Q: The target is the reverse transcriptase RNase H-like domain-containing protein of Austropuccinia psidii MF-1: MTDFKLPFKLYIDASGDGLGAALHQVQTLNDKPVEGPICFISRQIKPAESRHGASQMECLCLFWASGRLNYFLEGCVFKVITDCTTVKSLSNMKRPNRHILKWKIAIQEYRGNMTIVHKDGNIH

The starting binder is a nanobody: QVQLQESGGGLVQAGGSLRLSCAASGRILSIIYAGWYRQAPGKERELVATILSDGSTNYADSVRGRFTIARDNAKNTVYLQMNSLNPEDTAVYYCNADIRPRGELFGYEYWGQGTQVTVSS

Where do they meet?

A: The binder's CDR3 loop pairs with a target strand at M114 and I116 and reaches helical residues such as S91 and I107. CDR1 rests against target loop residues, including V77, G112 and N113. Numbering is sequential along each chain, not by an antibody scheme. All structures and binding outcomes here are computed predictions, not measurements.

Q: Is the binder improved by I32K, in CDR1?

A: It appears not; predicted binding is far worse. The isoleucine lies against target V77, G112 and N113, and with lysine no reliable complex emerges. Burying a charge there is probably costly.

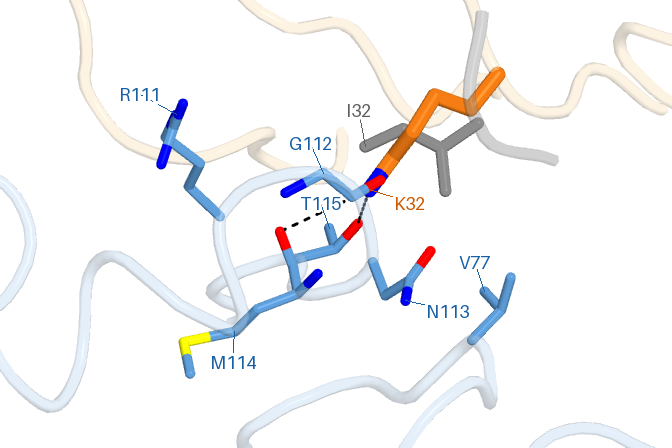
I32K near target V77, G112 and N113, with the old side chain gray, the new one orange and target residues blue. Here and below, any dashes link polar atoms that lie close in one sampled model; the text follows the consensus of the predictions, so the two can differ.

Q: Do R100F and L105Y, in CDR3, weaken or strengthen the grip?

A: They are predicted to weaken it. Binder R100 touches target R111 despite their like charges, and L105 touches target S91 and K104. With the two aromatic rings, placement becomes uncertain, and neither mutation can be blamed alone.

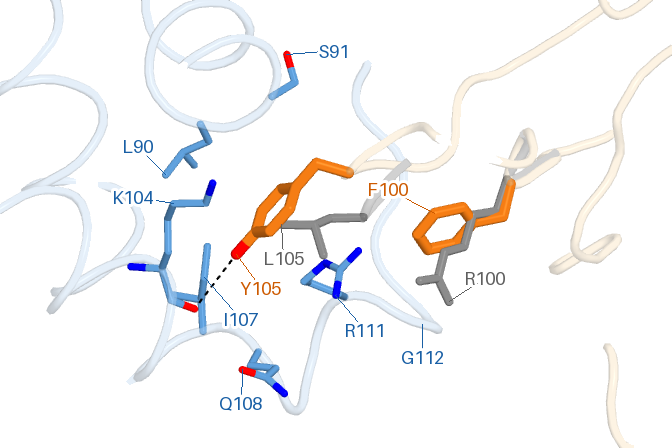
R100F and L105Y near target S91, K104 and R111.

Q: Does G107S, in CDR3, reduce affinity?

A: Yes, predicted affinity falls sharply. The glycine makes backbone hydrogen bonds with target M114 and I116, while the serine design has no dependable fit. Such close pairing may leave little room for a side chain.

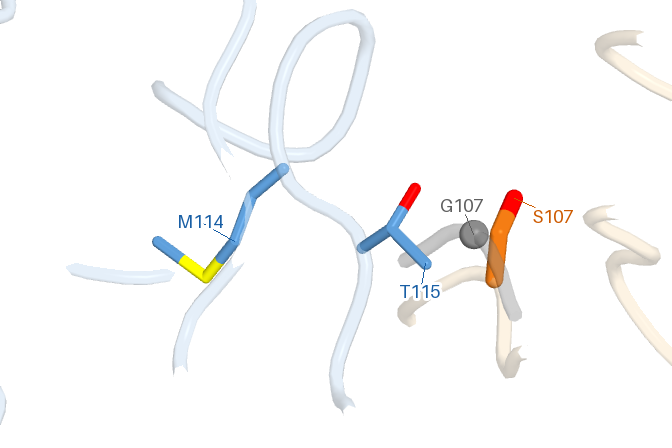
G107S beside target M114 and T115.

Q: Does D98S, in CDR3, strengthen binding?

A: Yes, modelled binding strengthens, and this design replaces the start as the current lead. Serine gives up a salt bridge to target K79 but keeps the hydrogen bond to T115. Binder Y33, F106 and E109 gain contacts with target K79, L90 and V117, respectively, so the smaller side chain may let its neighbours settle closer.

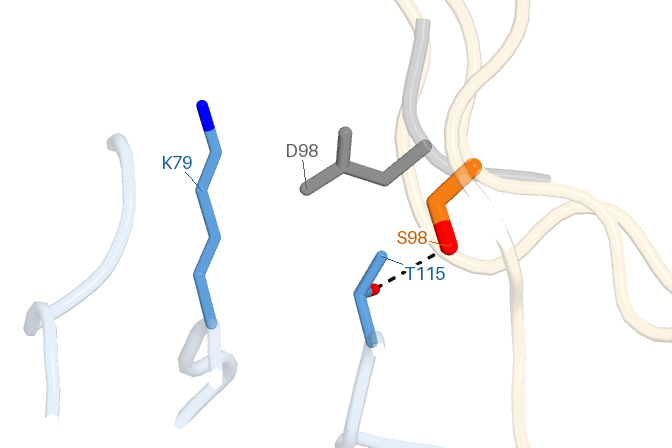
D98S beside target K79 and T115.

Q: Is the current lead improved by I32L with Y33L, in CDR1?

A: It appears not; predicted binding worsens. Position 32 trades target V77 for M114, position 33 trades target V77 and K79 for P7, and binder F106 loses target L90. Shape seems to matter beyond hydrophobicity.

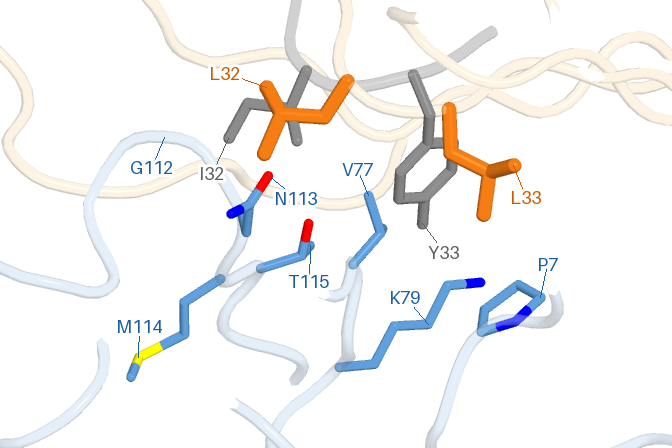
I32L and Y33L near target P7, V77, K79 and M114.

Q: Do G107V and Y108E, in CDR3, loosen or tighten the grip?

A: They loosen it greatly in the prediction. The glycine pairs with the target strand and the tyrosine lies against target K88 and I116, but the mutant cannot be placed reliably. Valine may obstruct the pairing, though either mutation could contribute.

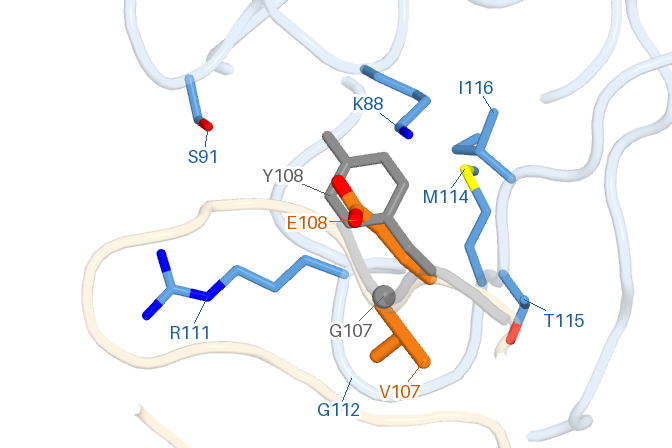
G107V and Y108E near target K88, M114 and I116.

Q: Does R100G reduce affinity?

A: Yes, computed affinity drops steeply. The arginine leans on target R111, and with glycine no convincing complex forms. The cause may be a more flexible CDR3 rather than the loss of that contact.

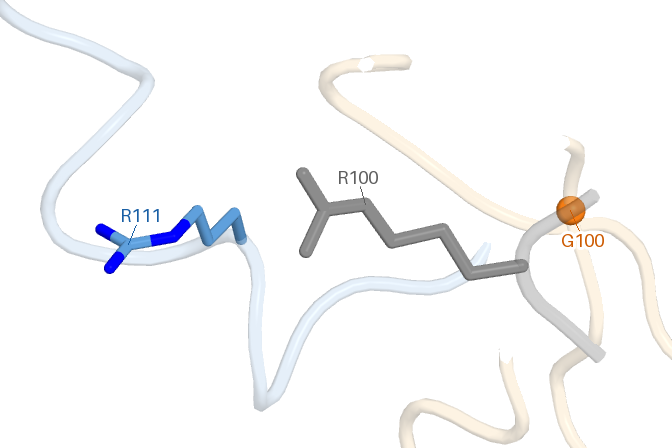
R100G beside target R111.

Q: Does L105F strengthen binding?

A: No, predicted binding gets weaker. The ring keeps leucine's contacts with target S91, K104 and Q108 and adds I107 and R111, but loses L90. Binder E109 also leaves target V117. Touching more residues need not mean fitting better.

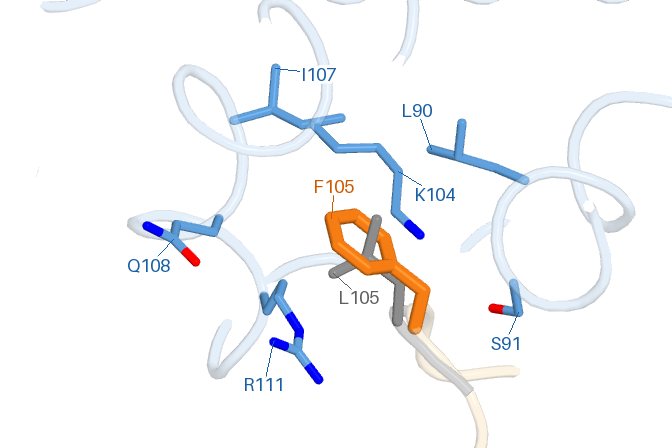
L105F among target L90, S91, K104, I107 and R111.

Q: Is the binder improved by I32L alone?

A: It appears not; modelled binding worsens. Leucine keeps target G112 but loses V77 and N113, and binder R100 stops resting on target R111. New framework contacts with target D31 come with a like-charge approach by binder E46. Isoleucine's branching probably suits this patch better.

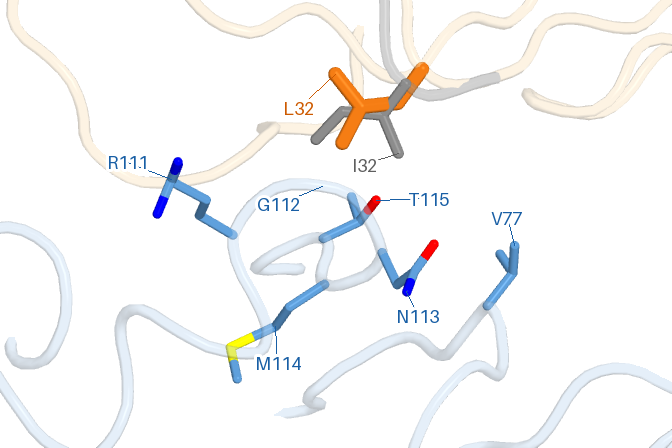
I32L near target V77, G112 and N113.

Q: Does S98P weaken or strengthen the grip?

A: It is predicted to weaken it severely. Serine hydrogen-bonds to target T115, whereas the proline design finds no trustworthy arrangement. Proline lacks the hydroxyl and constrains the backbone, which may distort CDR3.

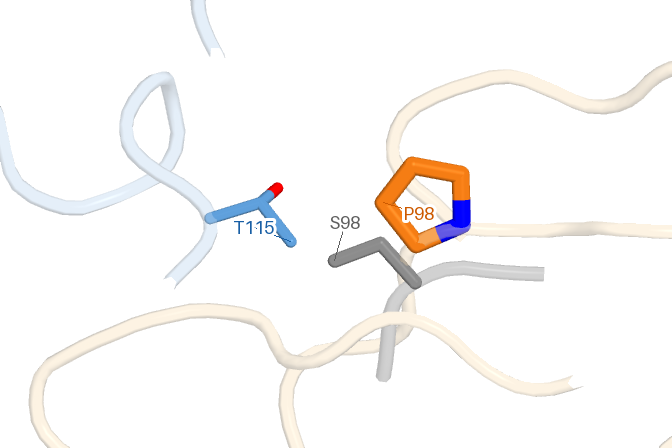
S98P beside target T115.

Q: Do S98H and G107A reduce affinity?

A: Yes, expected affinity is far lower. The original residues hold the target strand from M114 to I116, and enlarging both leaves the binder's position unresolved. Crowding is plausible, but the two effects cannot be separated.

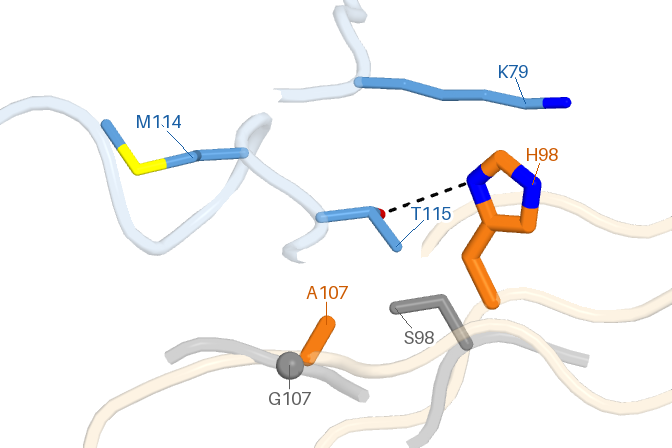
S98H and G107A near target K79, M114 and T115.

Q: Does N96R, at the base of CDR3, strengthen binding?

A: Yes, predicted binding strengthens, and N96R joins D98S in the current lead. Asparagine has no steady partner, while the longer arginine forms a salt bridge with target D3 and lies against F4. Binder Y33 and Y37 also meet F4, and Y37 hydrogen-bonds to the backbone of target T2. These gains apparently outweigh the arginine's nearness to target K79 and binder I32's loss of target V77.

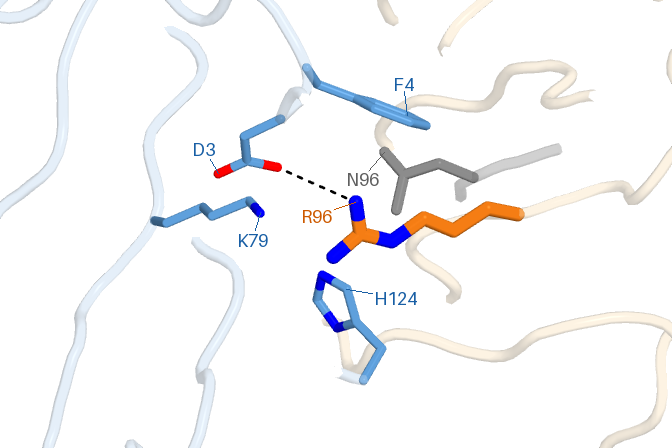
N96R near target D3, F4 and K79.

Q: Is the binder improved by L29F, in CDR1?

A: It appears not; predicted binding is about the same, so the mutation is not kept. Neither side chain holds a lasting contact with the target. Binder R100 slips off target R111 with little apparent effect.

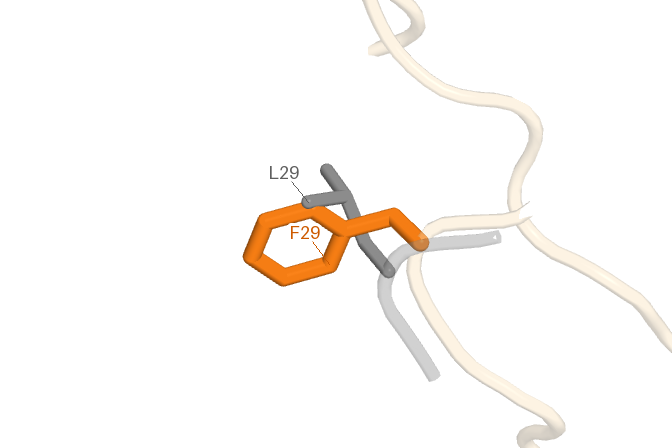
L29F, with no target residue close enough to be drawn.

Q: Do R96N and F106R, in CDR3, loosen or tighten the grip?

A: The modelled grip is far looser, with no reliable placement. Reverting position 96 removes the arginine that pairs with target D3, and F106R puts a charge where the ring sits among target L62, I107, M114 and I116. Both could hurt.

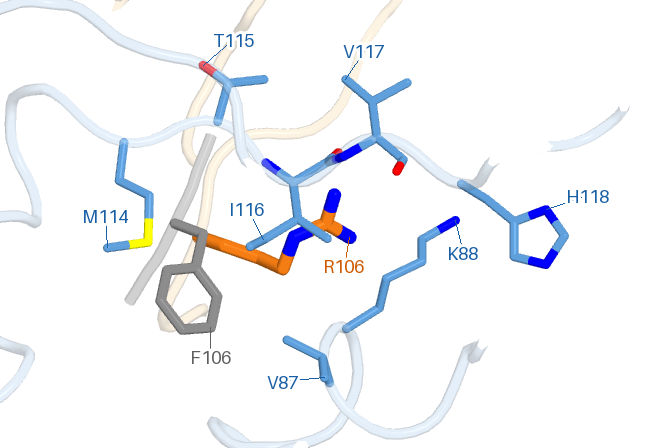
F106R laid onto the earlier design's pose, near target V87, M114 and I116.

Q: Do G107A and Y108E reduce affinity?

A: Yes, predicted affinity falls. Alanine keeps the backbone bond to target I116 but loses the one to M114. Glutamate gains a salt bridge with target K88 but lacks tyrosine's contact with I116. The new charge pair seems not to repay those losses.

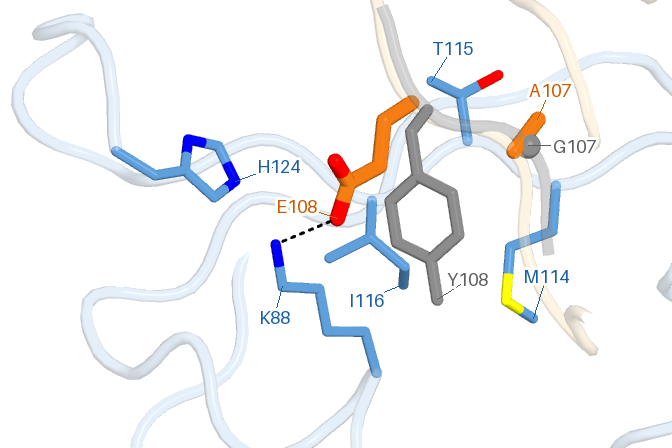
G107A and Y108E near target K88, M114 and I116.

Q: Does F106I strengthen binding?

A: No, computed binding gets weaker. Isoleucine still touches target M114 and I116 but misses L62 and I107. Binder L105 also loses target S91, and Y108 loses target I116, suggesting that the ring's reach anchors this stretch of loop.

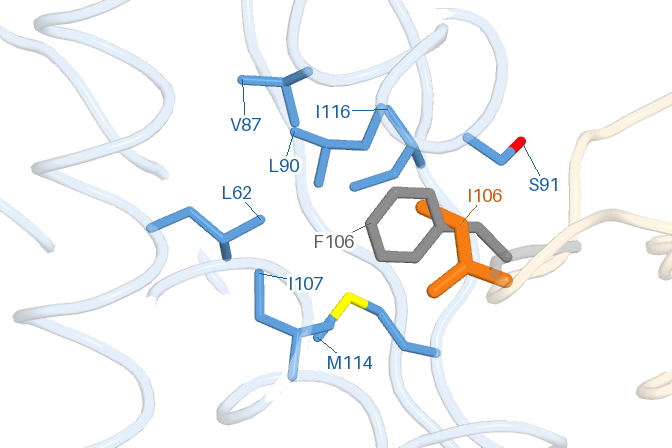
F106I among target L62, I107, M114 and I116.

Q: Is the binder improved by R100L with P101E, in CDR3?

A: It appears so; predicted binding improves, and both enter the current lead. Leucine only grazes target R111 and G112, but removes a positive charge beside R111. Glutamate brushes R111, where proline had no steady contact, and binder E104 gains a backbone hydrogen bond to that same arginine. Reduced repulsion or a reshaped loop could explain it, and neither mutation can take sole credit.

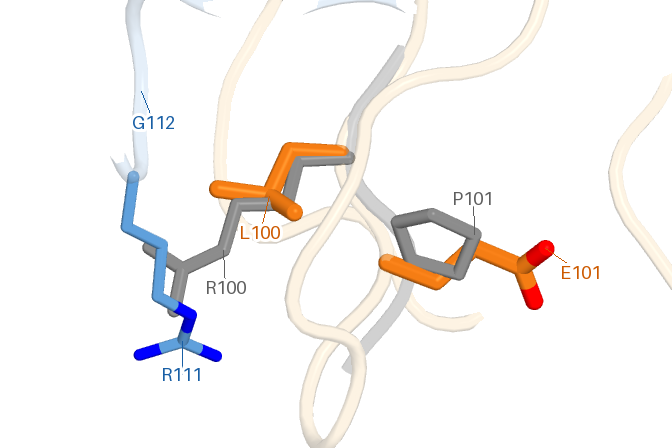
R100L and P101E beside target R111 and G112.

Q: Which design is best overall?

A: The one carrying N96R, D98S, R100L and P101E. It is predicted to bind far better than the start, with a confidently modelled interface.

Its sequence is: QVQLQESGGGLVQAGGSLRLSCAASGRILSIIYAGWYRQAPGKERELVATILSDGSTNYADSVRGRFTIARDNAKNTVYLQMNSLNPEDTAVYYCRASILERGELFGYEYWGQGTQVTVSS

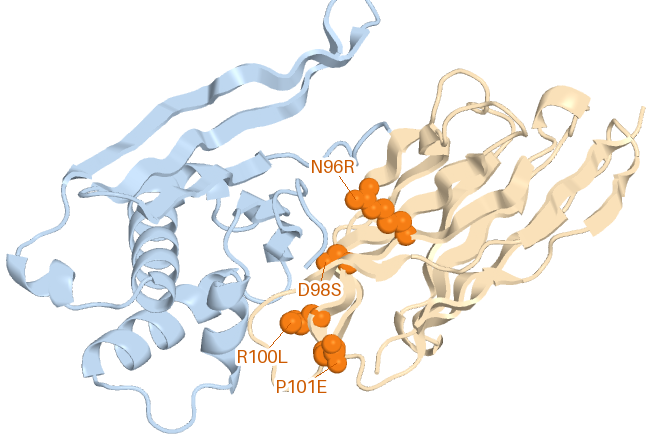
The final complex, with the target pale blue, the binder pale orange and side chains that differ from the start as orange spheres.

Q: What does this target want from a binder?

A: The predictions favor a CDR3 that lies close along the target strand, with glycine at 107 for backbone pairing and a small serine at 98 bonding to target T115. They favor phenylalanine at 106 to fill the hydrophobic patch, flanked by binder L105 and Y108, with E109 pairing with target K79.

Around that core, they favor isoleucine at 32, keeping tyrosine at 33, and an arginine at 96 that reaches target D3 and F4. Near target R111, they prefer leucine and glutamate together at binder positions 100 and 101 over arginine and proline.

They argue against a side chain at 107, proline at 98, glycine at 100 and lysine at 32. Even conservative hydrophobic swaps at 32, 105 and 106 lower predicted binding, so shape appears to count as much as chemical class.